# A minibinder against a bacterial acyltransferase

## The starting design and its binding site

The starting design was a helical minibinder of 63 residues, set against a bacterial acyltransferase. All structures and binding outcomes here were computed, and none was measured.

Target sequence: MMINETSKRVIYFREHDAKVVGKGSFYLDQIVWLNGDQVVLGESVGFNFGCYVNGYGGLTIGDRSRIGPLSTIHTANHVFDDPDVPLLEQGWIKQPVTIGEDCWVAMSVCVLPGVTIGDRCVIGAGSVVTKDIPPDSVAVGNPCRVIRNRRAGRSG

Starting binder sequence: SMIEAINEFIFLHADYHGGLVSEEEMDRRAREFAHKLYGNNEELVEEFVRRAKNDPEFAMMEF

Structure prediction before any mutation:
Amino acid sequence: MMINETSKRVIYFREHDAKVVGKGSFYLDQIVWLNGDQVVLGESVGFNFGCYVNGYGGLTIGDRSRIGPLSTIHTANHVFDDPDVPLLEQGWIKQPVTIGEDCWVAMSVCVLPGVTIGDRCVIGAGSVVTKDIPPDSVAVGNPCRVIRNRRAGRSG
Amino acid sequence: SMIEAINEFIFLHADYHGGLVSEEEMDRRAREFAHKLYGNNEELVEEFVRRAKNDPEFAMMEF
């Protein structure tokens, strides 16, 4: 069955793959995983196939969050302020990323260094997240913008 | 565009499993989206819609 193909490629993170690996956190085969010793994963965090994750500047992802296929998370930028110095000689600026619990970062999303995505967010496919996203948001686009609050219309 | 359609489905799926979308609306909109994916292949369309309605993680594992 075509729908089930990727579920048989589930690989659980080993204890030493990250700074912290919460129980049940996994990836679907063939991700790029760099600087895992700077990454803190909650429980049941999942990365779909083709993700690029570089934790060089620090990365924390809360429980039950899902990172969709081909999405990228960057946590540092090259310094390029001095045009008279080669780029590779200018160093890096580390800018940690935090993604809260119960988030859905959909396919082909780019999360830029220094971003905090709050708890329970849905980030639409193809988005480039350049700024913090408050909890309980639906956000989409390039640049990514909040289009609604998930709690709107939930009056008791 | 297809990316817009995917996002509409992503948000629909989340809303439906969060209790904000009726069965009728979910069935209609998910089917409309499935037709964009599978055209006239009604077997795949029906399977997509069935999975989308019954599995809260379906869209997260696909998109």

Binder helix 1 lay across target loops and strands. Its I3 and N7 rested on target A125, and N7 also hydrogen-bonded to that residue's backbone. Binder I6 met target M107, I10 met W104, F11 covered V122, G124, V138 and I147, and D15 paired with R148.

From binder helix 4, E57 formed a salt bridge with target R66, A59 and M60 leaned on W104, and M61 made a backbone hydrogen bond to N48. The terminal F63 held target M107 through packing and a backbone hydrogen bond.

Each candidate was built from the running best, and its mutations were carried forward only where stated. Mutation positions always refer to the binder.

## The helix 1 and helix 4 faces

The first candidate combined I to V at position 6, D to N at 15 and E to Q at 47, and predicted binding weakened sharply. No reliable pose emerged. Valine shortened the side chain that had met target M107, asparagine removed the charge paired with target R148, and E47 had only grazed target M1. The lost salt bridge was a plausible cause, though not isolated.

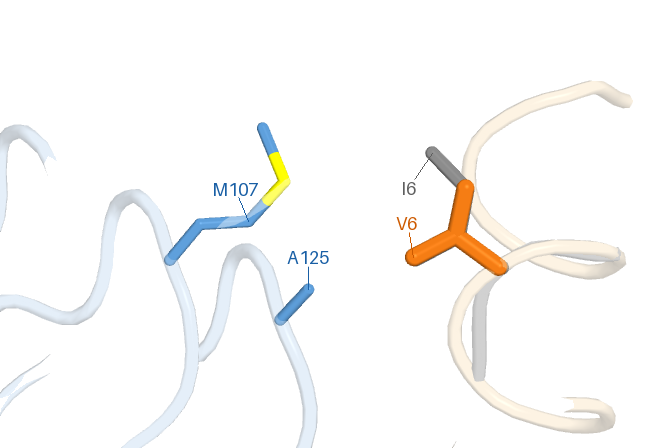
I to V at position 6, laid onto the earlier pose near target M107 and A125, with the old side chain gray, the new one orange and target residues blue. These views use one predicted model apiece and draw its polar contacts as dashes; some don't hold up in repeat predictions, and the text doesn't count them.

For M to K at position 60, the computed verdict was a gain, and this became the running best. Lysine lay against target R66 and W104 as methionine had, while binder A14 gained contact with W104 and M61 with L28. Its long stem probably preserved the packing while bringing a positive charge toward nearby target D102.

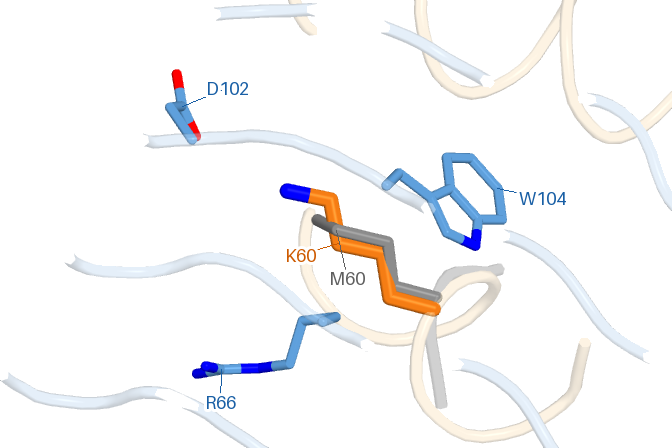
M to K at position 60, with target R66, D102 and W104.

With D to S at position 15, R to K at 51 and M to E at 61, the binder was predicted to bind far less tightly and had no dependable placement. Serine gave up the salt bridge to target R148, and glutamate put a charge where methionine had covered hydrophobic target F26 and L28. Either could have been costly, whereas R51 had hardly reached the target.

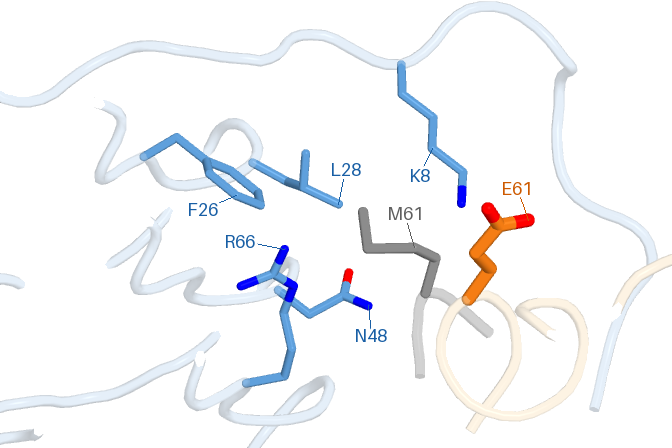
M to E at position 61, with target F26, L28 and N48.

The G to D mutation at position 18 performed on par with the running best in the predictions and was set aside. Glycine had made no lasting contact, and aspartate formed a salt bridge with target R150. Competition from water may have left that pair with little net value.

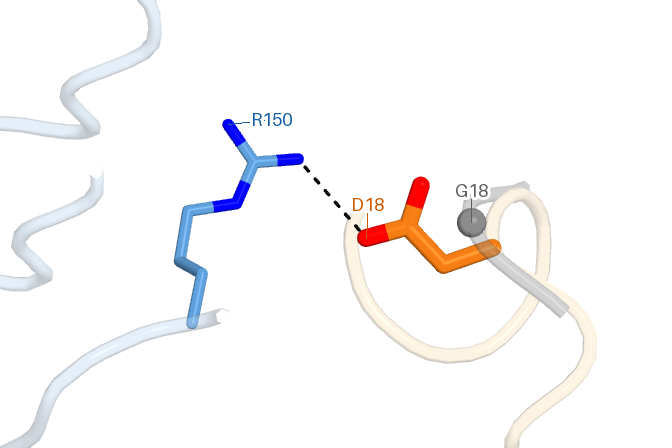
G to D at position 18, with target R150.

The modelled outcome of I to P at position 3 and I to L at 10 was a large loss, with no credible pose. The isoleucines had sat on target A125 and W104, respectively. Proline may have disturbed the start of helix 1, and leucine's different branching may have fitted the tryptophan poorly.

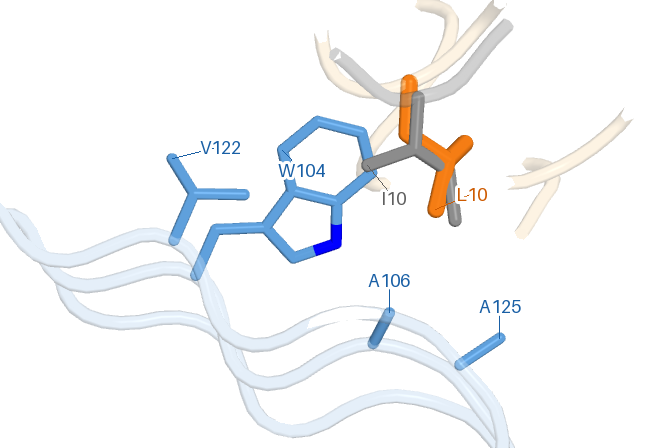
I to L at position 10, with target W104, A106 and V122.

In models of the complex, N to Q at position 7 with M to A at 61 bound far less favorably, and the binder's placement became uncertain. Glutamine's extra carbon could have spoiled the hydrogen bond to the target A125 backbone, while alanine was probably too short to cover target F26 and L28.

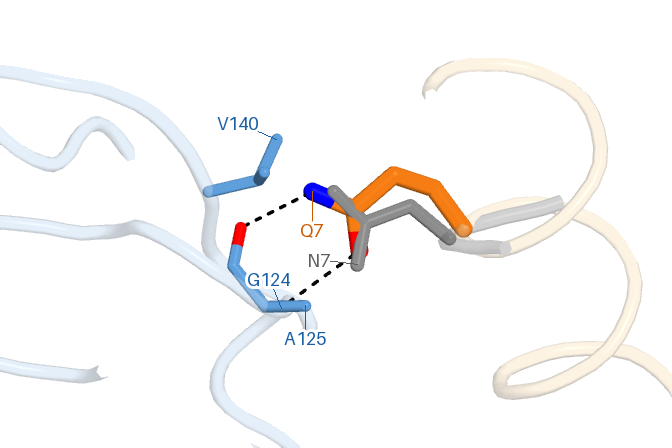
N to Q at position 7, with target G124, A125 and V140.

## The arginine patch, helix 3 and the binder's tail

G to D at position 18, L to D at 20 and E to M at 62 improved predicted binding, and all three were carried forward. D18 again paired with target R150, and D20 turned a packing contact with target R154 into a salt bridge. M62 only brushed the target, including the I3 that glutamate had rested on, and binder A14 lost its packing on W104. Since D18 alone had been neutral, the gain probably needed at least one of the other mutations.

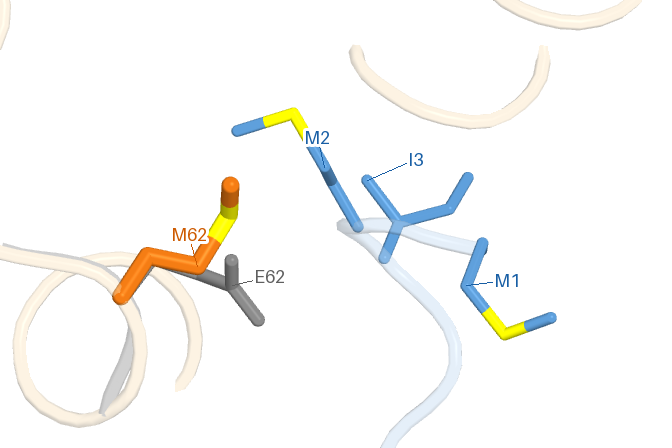
E to M at position 62, with target M1, M2 and I3.

E to Q at position 47, now alone, drew a neutral computed verdict and was not kept. Neither side chain held a lasting target contact. This suggested that the first candidate's loss had come from position 6, position 15 or both.

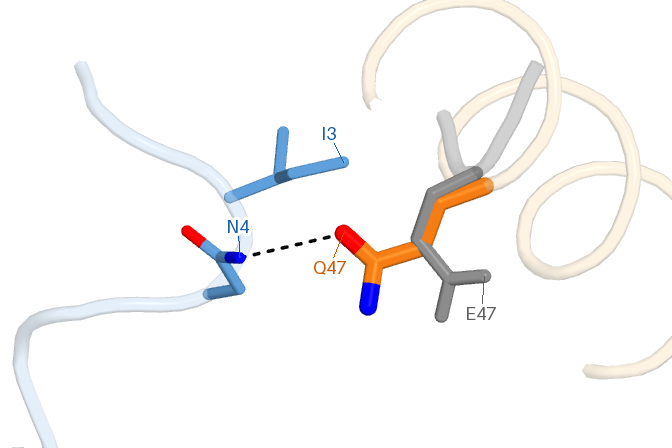
E to Q at position 47, with target I3 and N4.

The candidate with A to W at position 14 and F to L at 63 was expected to bind less tightly than the running best. Tryptophan reached target W104, V122 and R150, where alanine had only skimmed the first two. Leucine kept the backbone hydrogen bond to target M107 but lost the packing. Either that loss or crowding at position 14 may have outweighed the added contacts.

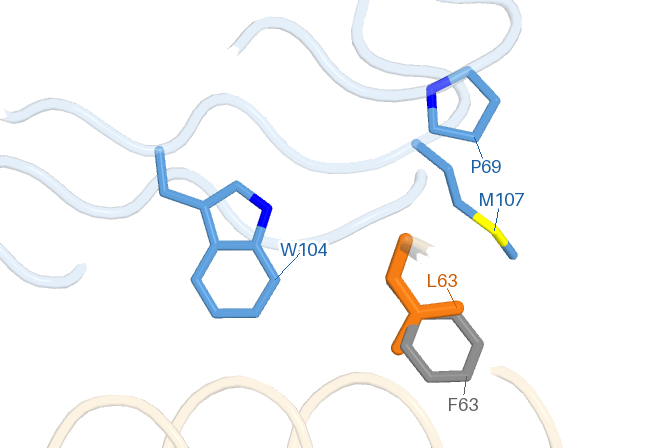
F to L at position 63, with target P69, W104 and M107.

E to R at position 57 with F to I at 63 performed far worse in the predictions. Isoleucine retained both interactions with target M107. Arginine, however, replaced the salt bridge to target R66 with two neighboring positive charges, making repulsion the likelier explanation.

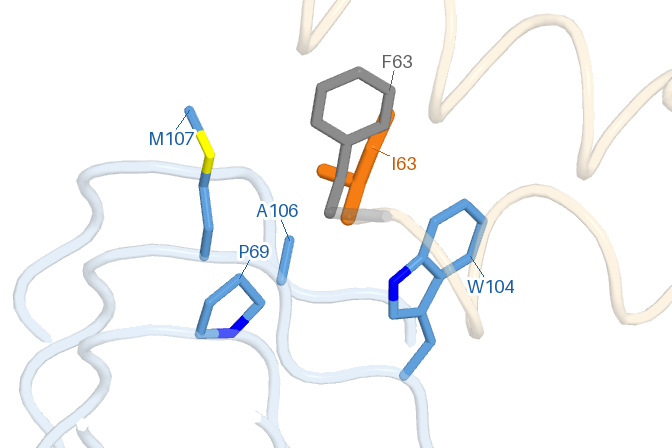
F to I at position 63, with target P69, W104 and M107.

## Around target W104

The predicted outcome of H to W at position 13 and A to V at 14 was an improvement, and both joined the running best. Where the old residues had made only glancing contact, W13 settled on target W104 and V14 on W104, V122 and R150. Binder F11 lost contact with V122. Together the larger nonpolar side chains probably buried the target tryptophan more fully.

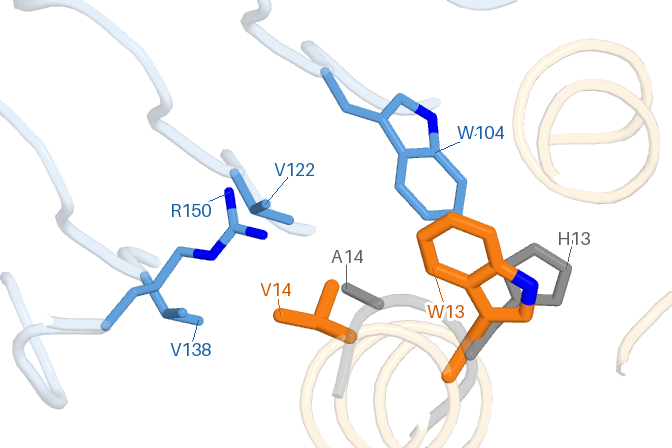
H to W at position 13 and A to V at 14, with target W104, V122 and R150.

I to Y at position 3, F to G at 11 and K to E at 60 gave a far less favorable modelled complex. Tyrosine extended from target A125 onto S108 and G126, but glycine vacated the hydrophobic patch around target V138, V140 and I147. E60 kept W104 while losing R66 and the salt bridge that K60 by then made with target D102. The missing ring and the reversed charge may both have contributed.

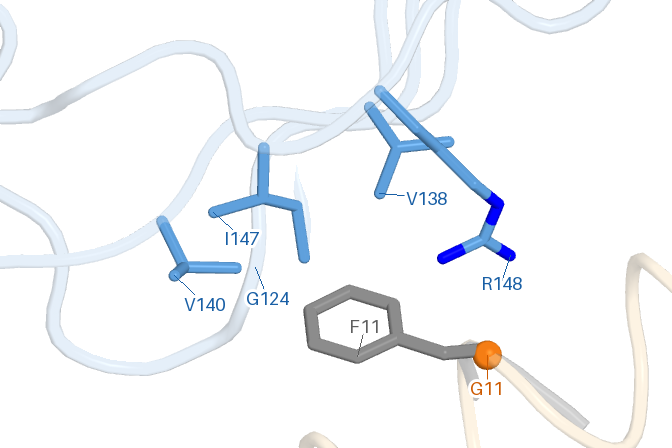
F to G at position 11, with target G124, V138, V140 and I147.

E to F at position 57 with K to E at 60 weakened predicted binding. Phenylalanine found no stable partner in place of target R66. E60 still lay on target R66 and W104 but no longer paired with D102. The loss of both salt bridges probably accounted for the decline.

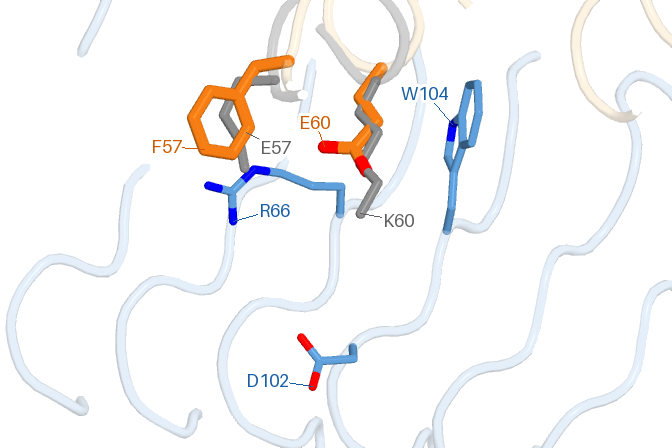
E to F at position 57 and K to E at 60, with target R66, D102 and W104.

## Helix 3 and the loop before it

For N to D at position 40, the computed verdict was neutral, and the running best stood. Neither residue engaged the target from this loop, so the added charge had no evident partner.

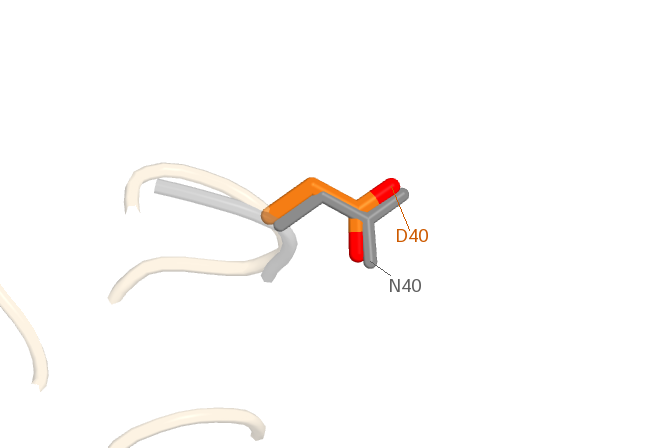
N to D at position 40, with no target residue close enough to draw.

With N to D at position 41, R to F at 50 and A to S at 52, the binder was predicted to bind more tightly, and all three were kept. None of these positions made sustained target contact before or after, so the contacts did not explain the gain. An effect on the binder's own fold was possible.

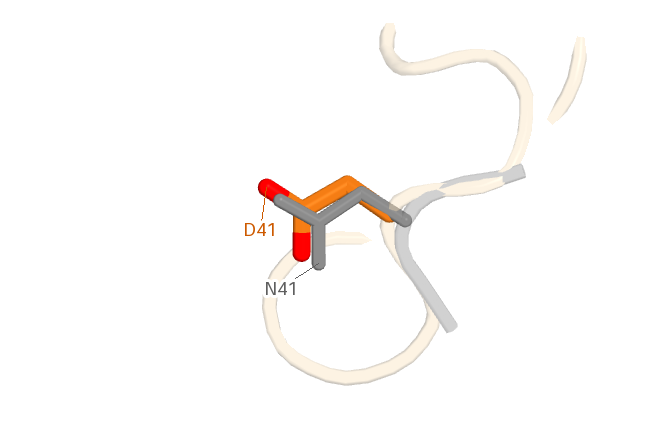
N to D at position 41, with no target residue close enough to draw.

## Along helix 1 and at target F26

I to F at position 3, I to V at 10 and M to T at 61 performed worse than the running best in the models. Phenylalanine added target S108 and G126 to the A125 contact, and valine still reached target W104. Threonine kept the backbone hydrogen bond to target N48 but left F26 and L28, the clearest loss of contact and a possible cause.

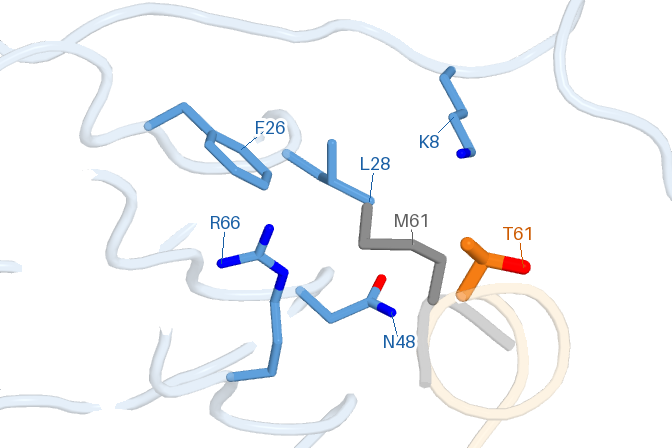
M to T at position 61, with target F26, L28 and N48.

The computed outcome of I to K at position 6 and D to Y at 18 was a loss. Lysine leaned on target M107, which isoleucine by then scarcely met. Tyrosine lay against target R150 but gave up the salt bridge and a backbone hydrogen bond to R154. Binder V14 also lost W104 and R150, so the bulky ring may have unsettled its neighbor.

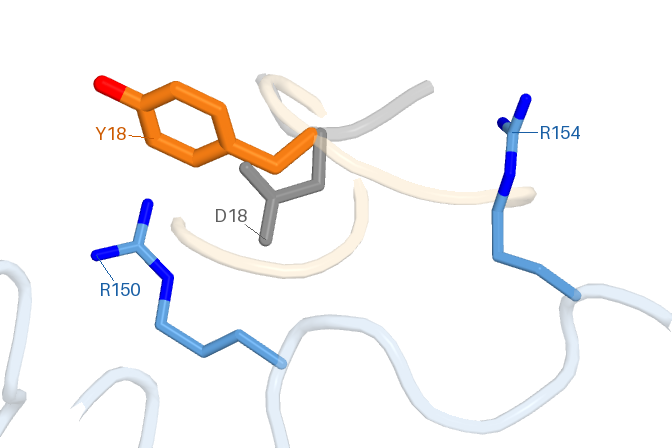
D to Y at position 18, with target R150 and R154.

The modelled candidate with N to Y at position 7, I to T at 10 and F to Y at 11 bound far less favorably and had no trustworthy pose. Y7 replaced the small amide bonded to target A125 with a bulky ring. The other two mutations brought hydroxyls to nonpolar contacts at target W104 and around V138. Any of the three could have been responsible.

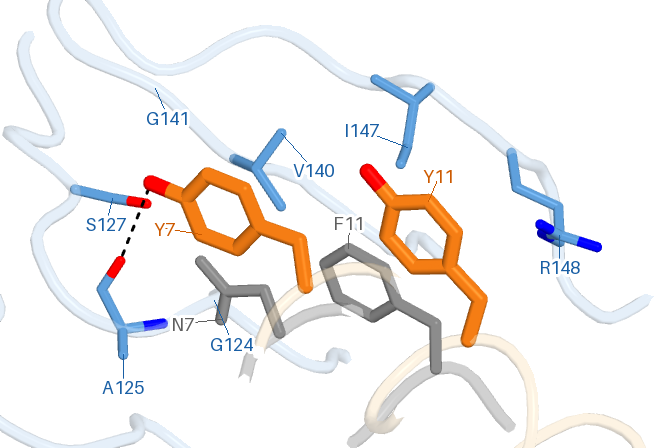
N to Y at position 7 and F to Y at 11, with target G124, A125, V140 and I147.

N to E at position 7 weakened predicted binding sharply on its own. Glutamate met target V140 but lost G124, A125 and the hydrogen bond. Binder I3 also left A125, and V14 left R150. Asparagine's short amide apparently helped seat the whole helix, consistent with the losses in the candidates carrying glutamine or tyrosine there.

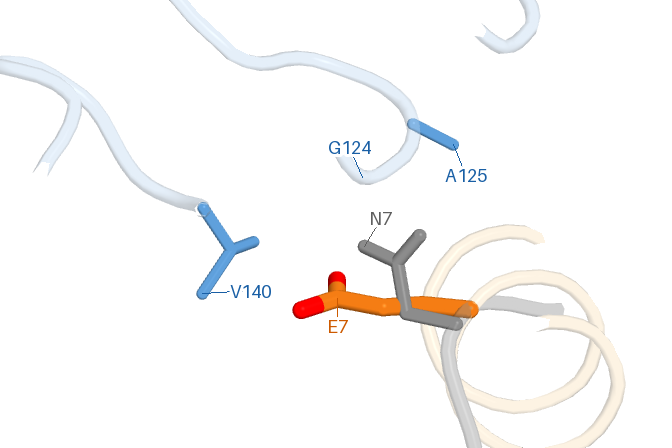
N to E at position 7, with target G124, A125 and V140.

## The final design and what the target favored

The best design overall was the candidate that added D41, F50 and S52 to the earlier K60, D18, D20, M62, W13 and V14. It was predicted to bind far better than the start, with a confidently modelled interface.

Final binder sequence: SMIEAINEFIFLWVDYHDGDVSEEEMDRRAREFAHKLYGNDEELVEEFVFRSKNDPEFAKMMF

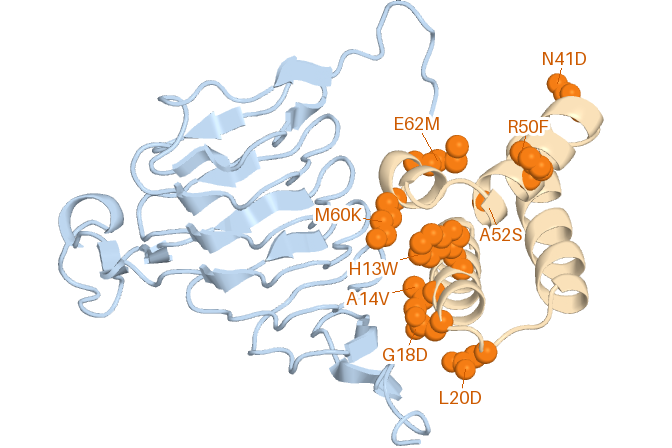
The final complex, with the target pale blue, the binder pale orange and side chains that differ from the start as orange spheres.

The predictions favored a nonpolar cover for target W104, supplied by binder I10, W13, V14, A59 and the stem of K60. They also favored F11 on the target V138, V140 and I147 patch, I3 on A125, a long hydrophobic M61 over F26 and L28, and F63 bonded to the M107 backbone. Around these, the preferred charges complemented the target's: acidic binder residues at 15, 18, 20 and 57 faced R148, R150, R154 and R66, and K60 faced D102.

Single mutations supported only N7 and K60 directly, so the other preferences rested on combined changes and contacts. On that evidence, the predictions argued against a longer or bulkier residue at binder position 7, shrinking F11 or M61, removing the acid at 15 or 57, and reversing the charge at 60.